# Side-chain swaps in a minibinder modelled against an Spx/MgsR regulator

A cysteine, set in a loop just before a helix, marked the site studied on this Spx/MgsR family transcriptional regulator from Aliidiomarina. Several arginines and lysines lay nearby, facing an 81-residue helical minibinder. All structures and binding effects described here were computed, not measured.

Target sequence: MTTVVFGIKNCDSVKKARRWLEQHDIAYEFSDFRDEQPNRERIHSWIEIVGLDTLVNKRSTTFRQLTPEQQQAQDIETWVELIEQQPTLIKRPLLKHDGRLTCGFKPAVYEDLFNV

Starting binder sequence: HLSKEEKRILFEYVFDAVFRENAAYFERVLRGDVDPDNLVEVFEEYFKRKGIYTEELFDDFLDFFAKKIPKVKALYDYLNQ

Each variant was made from, and compared with, the parent sequence, meaning the best design up to that point.

## Helix 4 and the contacts around the target cysteine

The first swap, D63N, replaced an aspartate in binder helix 4 that formed a salt bridge with target R64. It was predicted to stabilize the complex and entered the parent sequence. N63 held R64 through a hydrogen bond, although binder F58 stopped packing against target R59. A neutral partner apparently sufficed, perhaps because binder D59 already offered R64 a negative charge.

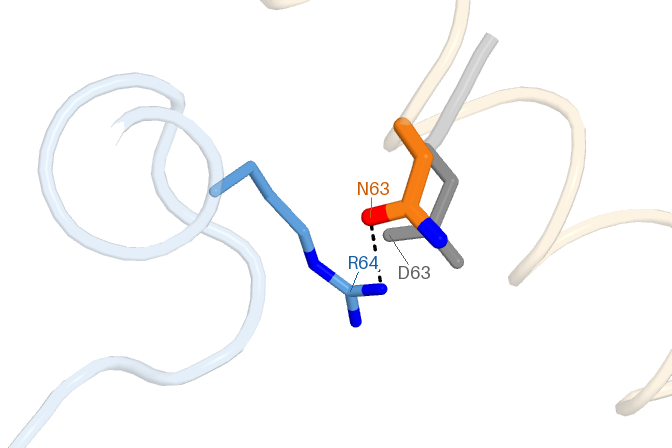
D63N beside target R64, with the old side chain in gray, the new one in orange and target residues in blue. Only one of the repeated predictions is pictured each time, with dashes for its possible hydrogen bonds; the description keeps to bonds found in a majority of the models.

In binder helix 3, N38L removed an asparagine that hydrogen-bonded to the backbone of target N10 and D12 and lay against C11 and D12. The predicted effect was strongly negative. Leucine retained only the packing on C11, and the hydrogen bonds from binder Y25 to D12 and binder G32 to N10 also disappeared. A bulky nonpolar group probably suited this stretch of polar backbone poorly.

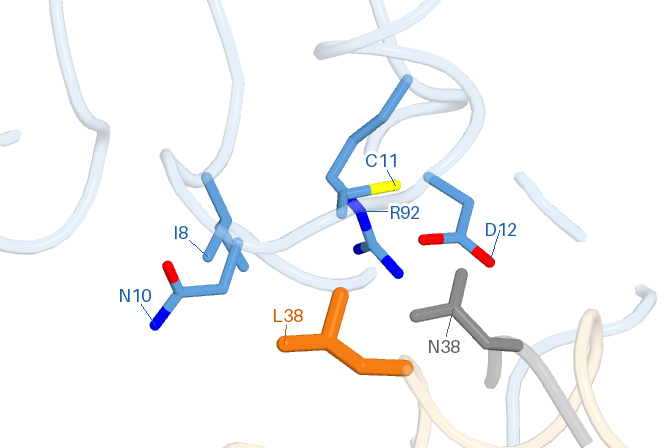
N38L with target I8, N10, C11, D12 and R92.

F58L altered a helix 4 phenylalanine that only grazed target R59. This variant was predicted to destabilize the complex. Leucine made similarly faint contact, while binder L62 lost its packing on R59, and new hydrogen bonds to target N10 and D12 did not compensate. The ring may have helped to position neighboring side chains.

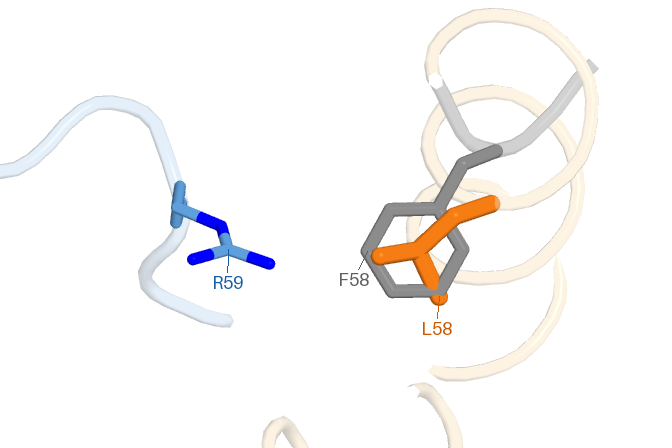
F58L next to target R59.

Further along helix 4, A66V enlarged an alanine that rested on target T61 and R64 and hydrogen-bonded through its backbone to Q65. A large destabilization was predicted. Valine packed against the same residues, but the hydrogen bond to Q65 was gone, as was the one from the backbone of binder D59 to R64. Extra, purely nonpolar bulk may have been unwelcome on this polar surface.

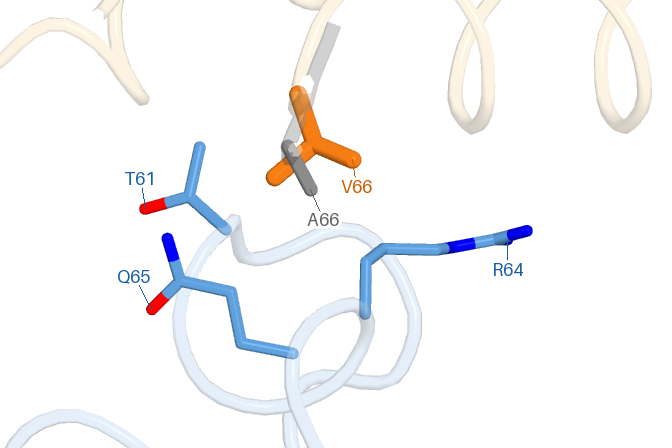
A66V among target T61, R64 and Q65.

D35P changed the binder loop preceding helix 3. The aspartate had packed on target N10 and C11, shared a backbone hydrogen bond with N10 and formed a salt bridge with R92. The swap was predicted to destabilize the complex severely, and no reliable binding mode emerged. Proline lacks both the charge and a backbone NH, and it restricts loop shape, so any of these could have been responsible.

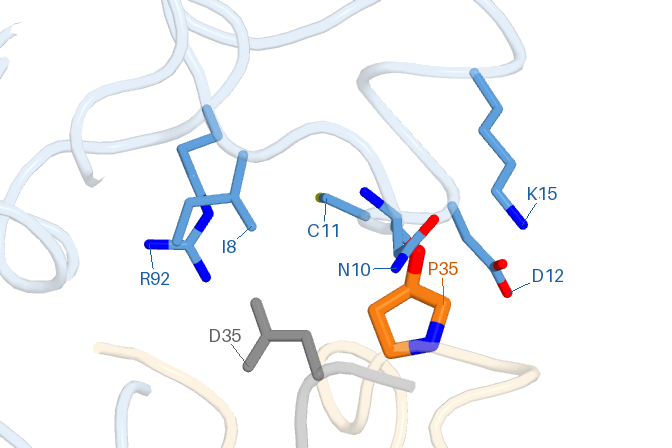
D35P with target I8, N10, C11, D12, K15 and R92.

## The leucine facing the target arginines

Binder L62, in helix 4, packed against target R59 and R64. When L62V shortened it, the predicted effect was strongly negative. Valine still touched both arginines, but binder N38 lost its hydrogen bond to the backbone of target N10. The contacts explained little of so large an effect, though valine's shorter reach and lower helix propensity may have contributed.

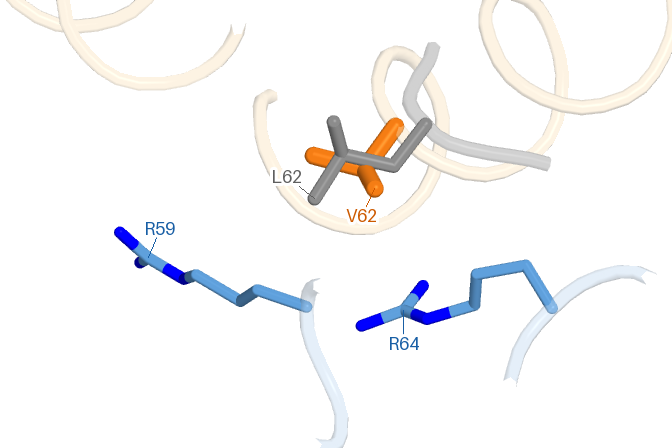
L62V with target R59 and R64.

L62F put an aromatic ring in place of the same arginine-packing leucine. It was predicted to destabilize the complex greatly. The binder could not be placed with confidence, possibly because the rigid ring did not fit the space that leucine had filled.

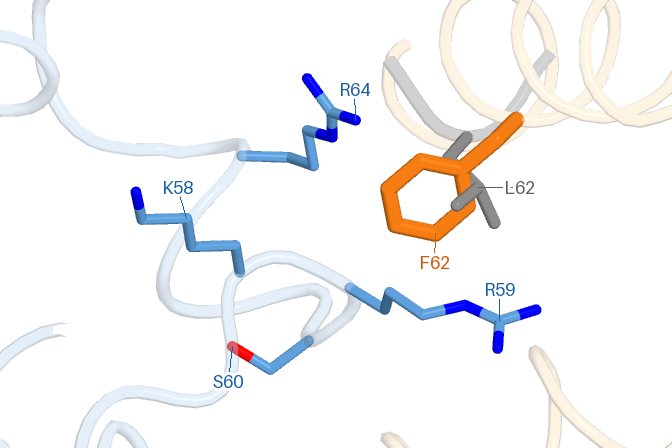
L62F near target K58, R59, S60 and R64.

With L62H, the leucine lying against R59 and R64 gave way to a polar ring. The predicted effect was negative. Histidine hydrogen-bonded to target T61 and R64 and packed on R64, but the binder shifted, and its Y25 and G32 lost their hydrogen bonds to target D12 and N10. Together, the swaps at this position suggested a need for leucine's particular shape.

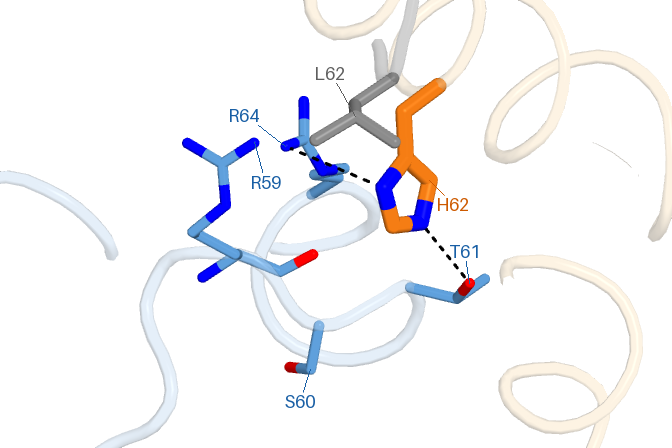
L62H with target R59, S60, T61 and R64.

## Contacts with the N10–D12 and T61–R64 stretches of the target

N38T exchanged the asparagine bonded to the backbone of target N10 and D12 for a smaller polar residue. Destabilization of the complex was predicted. Threonine only brushed target I8, N10 and R92, and binder D35 no longer packed on N10. Branching close to the backbone may have kept the hydroxyl from a useful orientation.

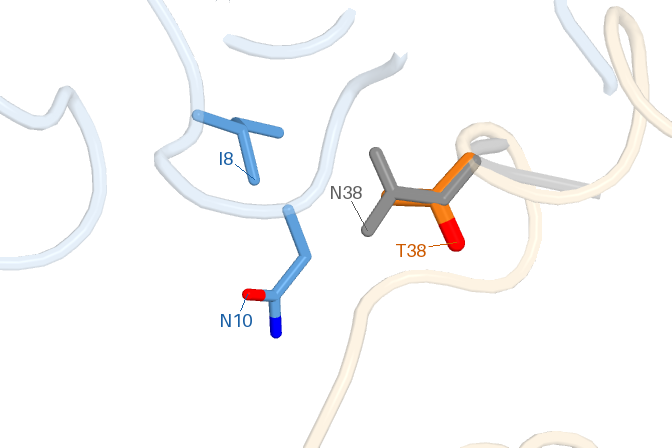
N38T near target I8 and N10, with the old binder superimposed on the new pose.

N63Y replaced the helix 4 asparagine that hydrogen-bonded to target R64. The predicted effect was essentially neutral, so the parent sequence kept N63. Tyrosine packed on R64 and reached target Q71, against which it both packed and hydrogen-bonded, while binder D59 lost its backbone bond to R64. These gains and losses may have cancelled.

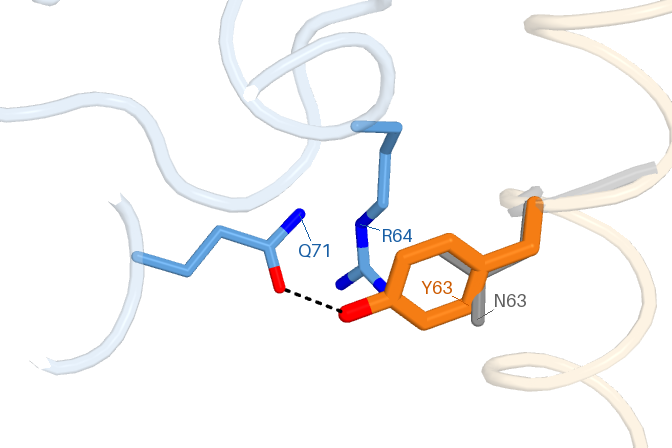
N63Y with target R64 and Q71.

G32A+D33Q+F58P combined changes in the binder loop and helix 4. G32 had hydrogen-bonded through its backbone to target N10, D33 had lightly touched N10, and F58 had grazed R59. The variant was predicted to destabilize the complex markedly. A32 and P58 made no consistent target contact, Q33 just reached target R34, and binder D35 lost its backbone bond and packing with N10. Removing a loop glycine or putting proline in a helix could each distort the binder, but their effects were not separated.

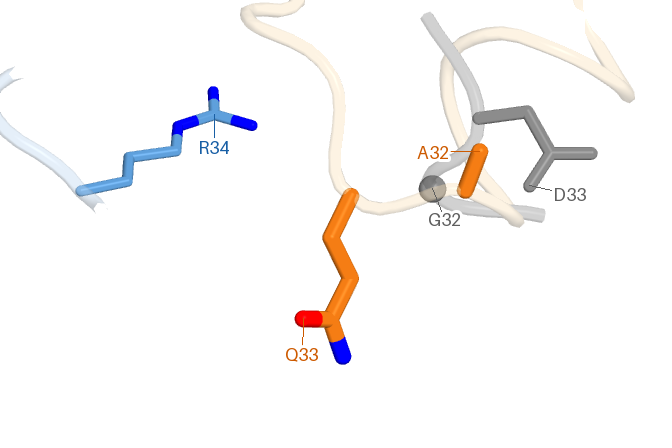
G32A and D33Q near target R34, with the old binder superimposed on the new pose.

N38S shortened the asparagine that packed on target C11 and D12 and bonded to the adjoining backbone. The predicted effect was positive, and the swap joined the parent sequence. Serine packed on D12 and kept the hydrogen bond to its backbone, while binder Y25 and D37 gained packing on target D12 and T61, respectively. Set beside leucine and threonine, this suggested that a small, unbranched polar residue let the surfaces settle together best.

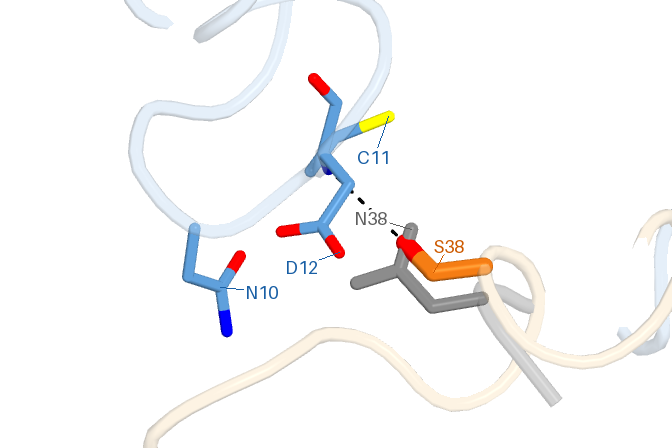
N38S beside target N10, C11 and D12.

In helix 4, F65L removed a ring that rested on target T61. It was predicted to destabilize the complex. Leucine made no lasting contact with the target, and binder D37 also lost its packing on T61. The longer reach of phenylalanine was probably needed to cover this threonine.

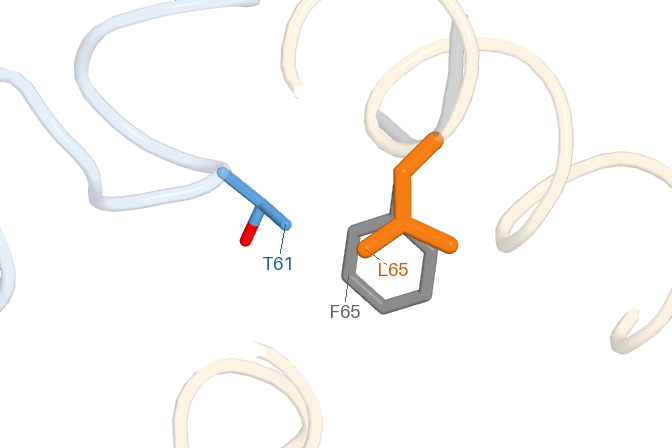
F65L next to target T61.

## The length of helix 4 and the region entering helix 3

A66T+P70N+L75E lay entirely within helix 4. A66 had packed on target T61 and R64 and made a backbone bond to Q65, P70 had skimmed Q65, and L75 had no regular target contact. The combination was predicted to stabilize the complex, and all three swaps passed into the parent sequence.

T66 packed on T61, R64 and Q65, N70 still only skimmed Q65, and E75 stayed clear of the target. Binder D33 gained a backbone hydrogen bond to target K15. Threonine resembles valine in shape, so its hydroxyl may have suited the polar surroundings better, but the benefit could equally have come from the accompanying swaps.

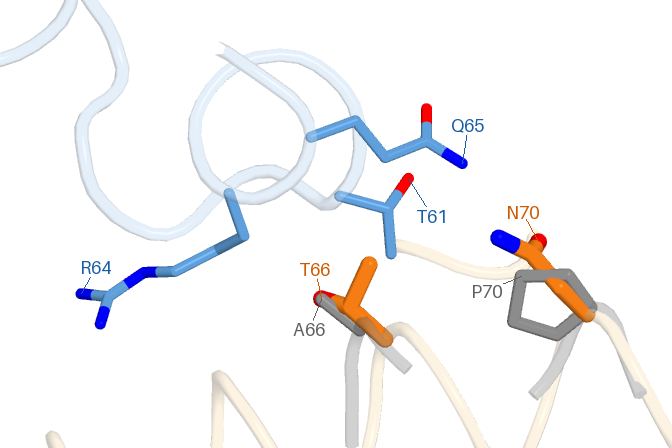
A66T and P70N with target T61, R64 and Q65.

D33L+V34R+N63D changed the loop and restored the original helix 4 aspartate. D33 had made the backbone bond to target K15, V34 had lightly touched N10, D12 and K15, and N63 had hydrogen-bonded to R64. The predicted effect was negative. Binder R34 formed a salt bridge with target D12 but sat near the positive K15, L33 merely brushed N10, and D63 regained its salt bridge with R64. Charge repulsion, the lost K15 bond and the reversal of D63N were all plausible costs, though none was isolated here.

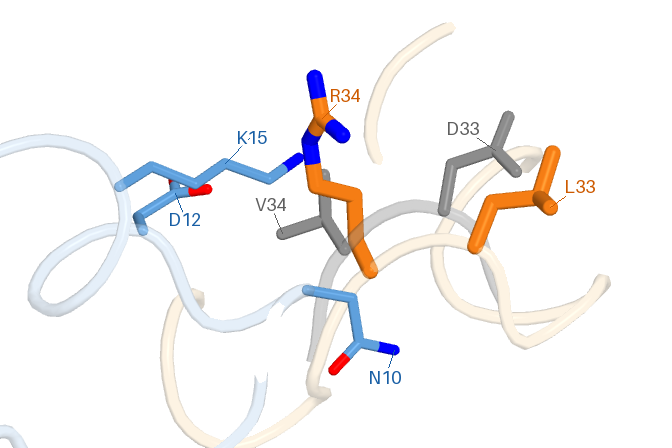
D33L and V34R with target N10, D12 and K15.

D59S replaced a helix 4 aspartate that engaged target R64 through a salt bridge and a backbone hydrogen bond. Predicted stability was about unchanged, and the swap was not retained. Serine preserved the backbone bond and made a further hydrogen bond to R64, suggesting that charge was dispensable at this position too.

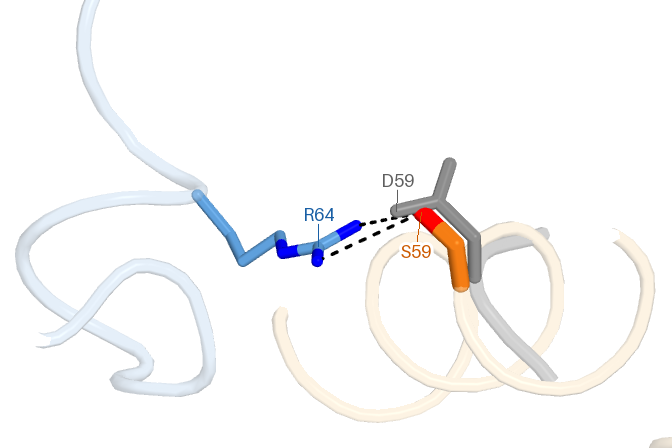
D59S beside target R64.

D37S+V40T+F58R spanned helices 3 and 4. D37 had packed on target S60 and T61, hydrogen-bonded to the backbone and side chain of T61, and formed a salt bridge with R92. V40 and F58 had both packed on target R59. The variant was predicted to destabilize the complex severely and yielded no dependable pose. Losing the D37 network and placing an arginine near R59 were both likely liabilities, but their shares could not be assigned.

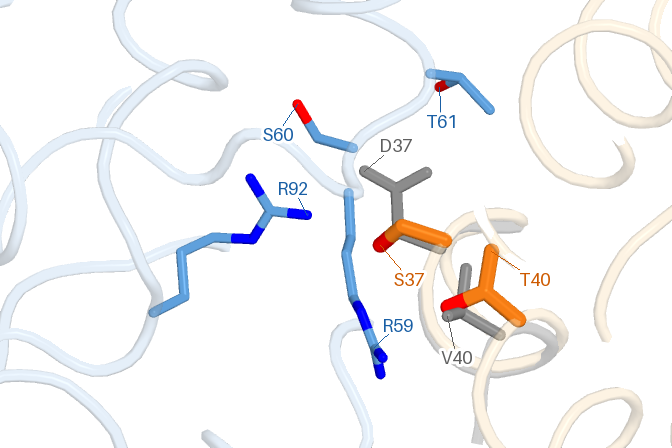
D37S and V40T with target R59, S60, T61 and R92, the variant being superimposed on the earlier design's pose.

## The assembled interface

The best design overall carried N38S+D63N+A66T+P70N+L75E. It was predicted to form a far more stable complex than the starting binder, with a confidently modelled interface.

Final binder sequence: HLSKEEKRILFEYVFDAVFRENAAYFERVLRGDVDPDSLVEVFEEYFKRKGIYTEELFDDFLNFFTKKINKVKAEYDYLNQ

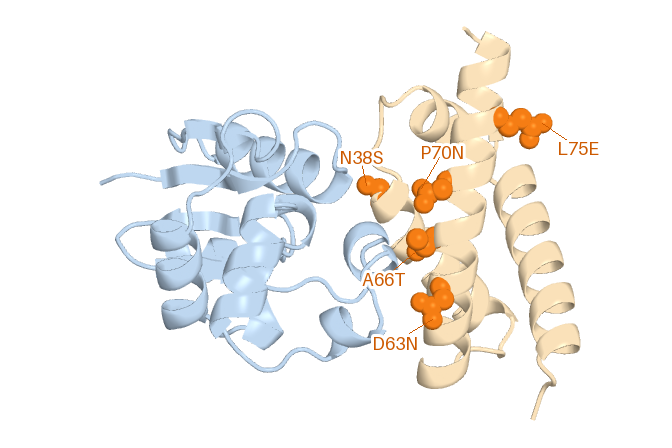
The final complex, with the target in pale blue, the binder in pale orange and the side chains that differ from the start as orange spheres.

Around target N10–D12, the predictions favored a binder that met the backbone with hydrogen bonds. G32 and D35 bonded to N10, Y25 bonded to D12, and position 38 did best with a small, unbranched serine. Binder D35 and D37 paired with target R92, and both variants that removed either acid lost a reliable pose, although charge alone was never tested.

Along target R59–Q65, the predictions favored well-fitted packing, with leucine at binder position 62 and phenylalanine at 58 and 65. Binder V40, E44 and Y53 also surrounded target R59 in the final model. Target R64 accepted a neutral polar partner at binder position 59 and preferred one at 63, while threonine at 66 was supported only in combination.

The predictions argued against proline at binder position 35, leucine or threonine at 38, valine at 66, and shorter or ring-shaped replacements for L62. An added salt bridge or hydrogen bond did not by itself signal better predicted binding, especially when contacts around the target's cysteine loop were lost.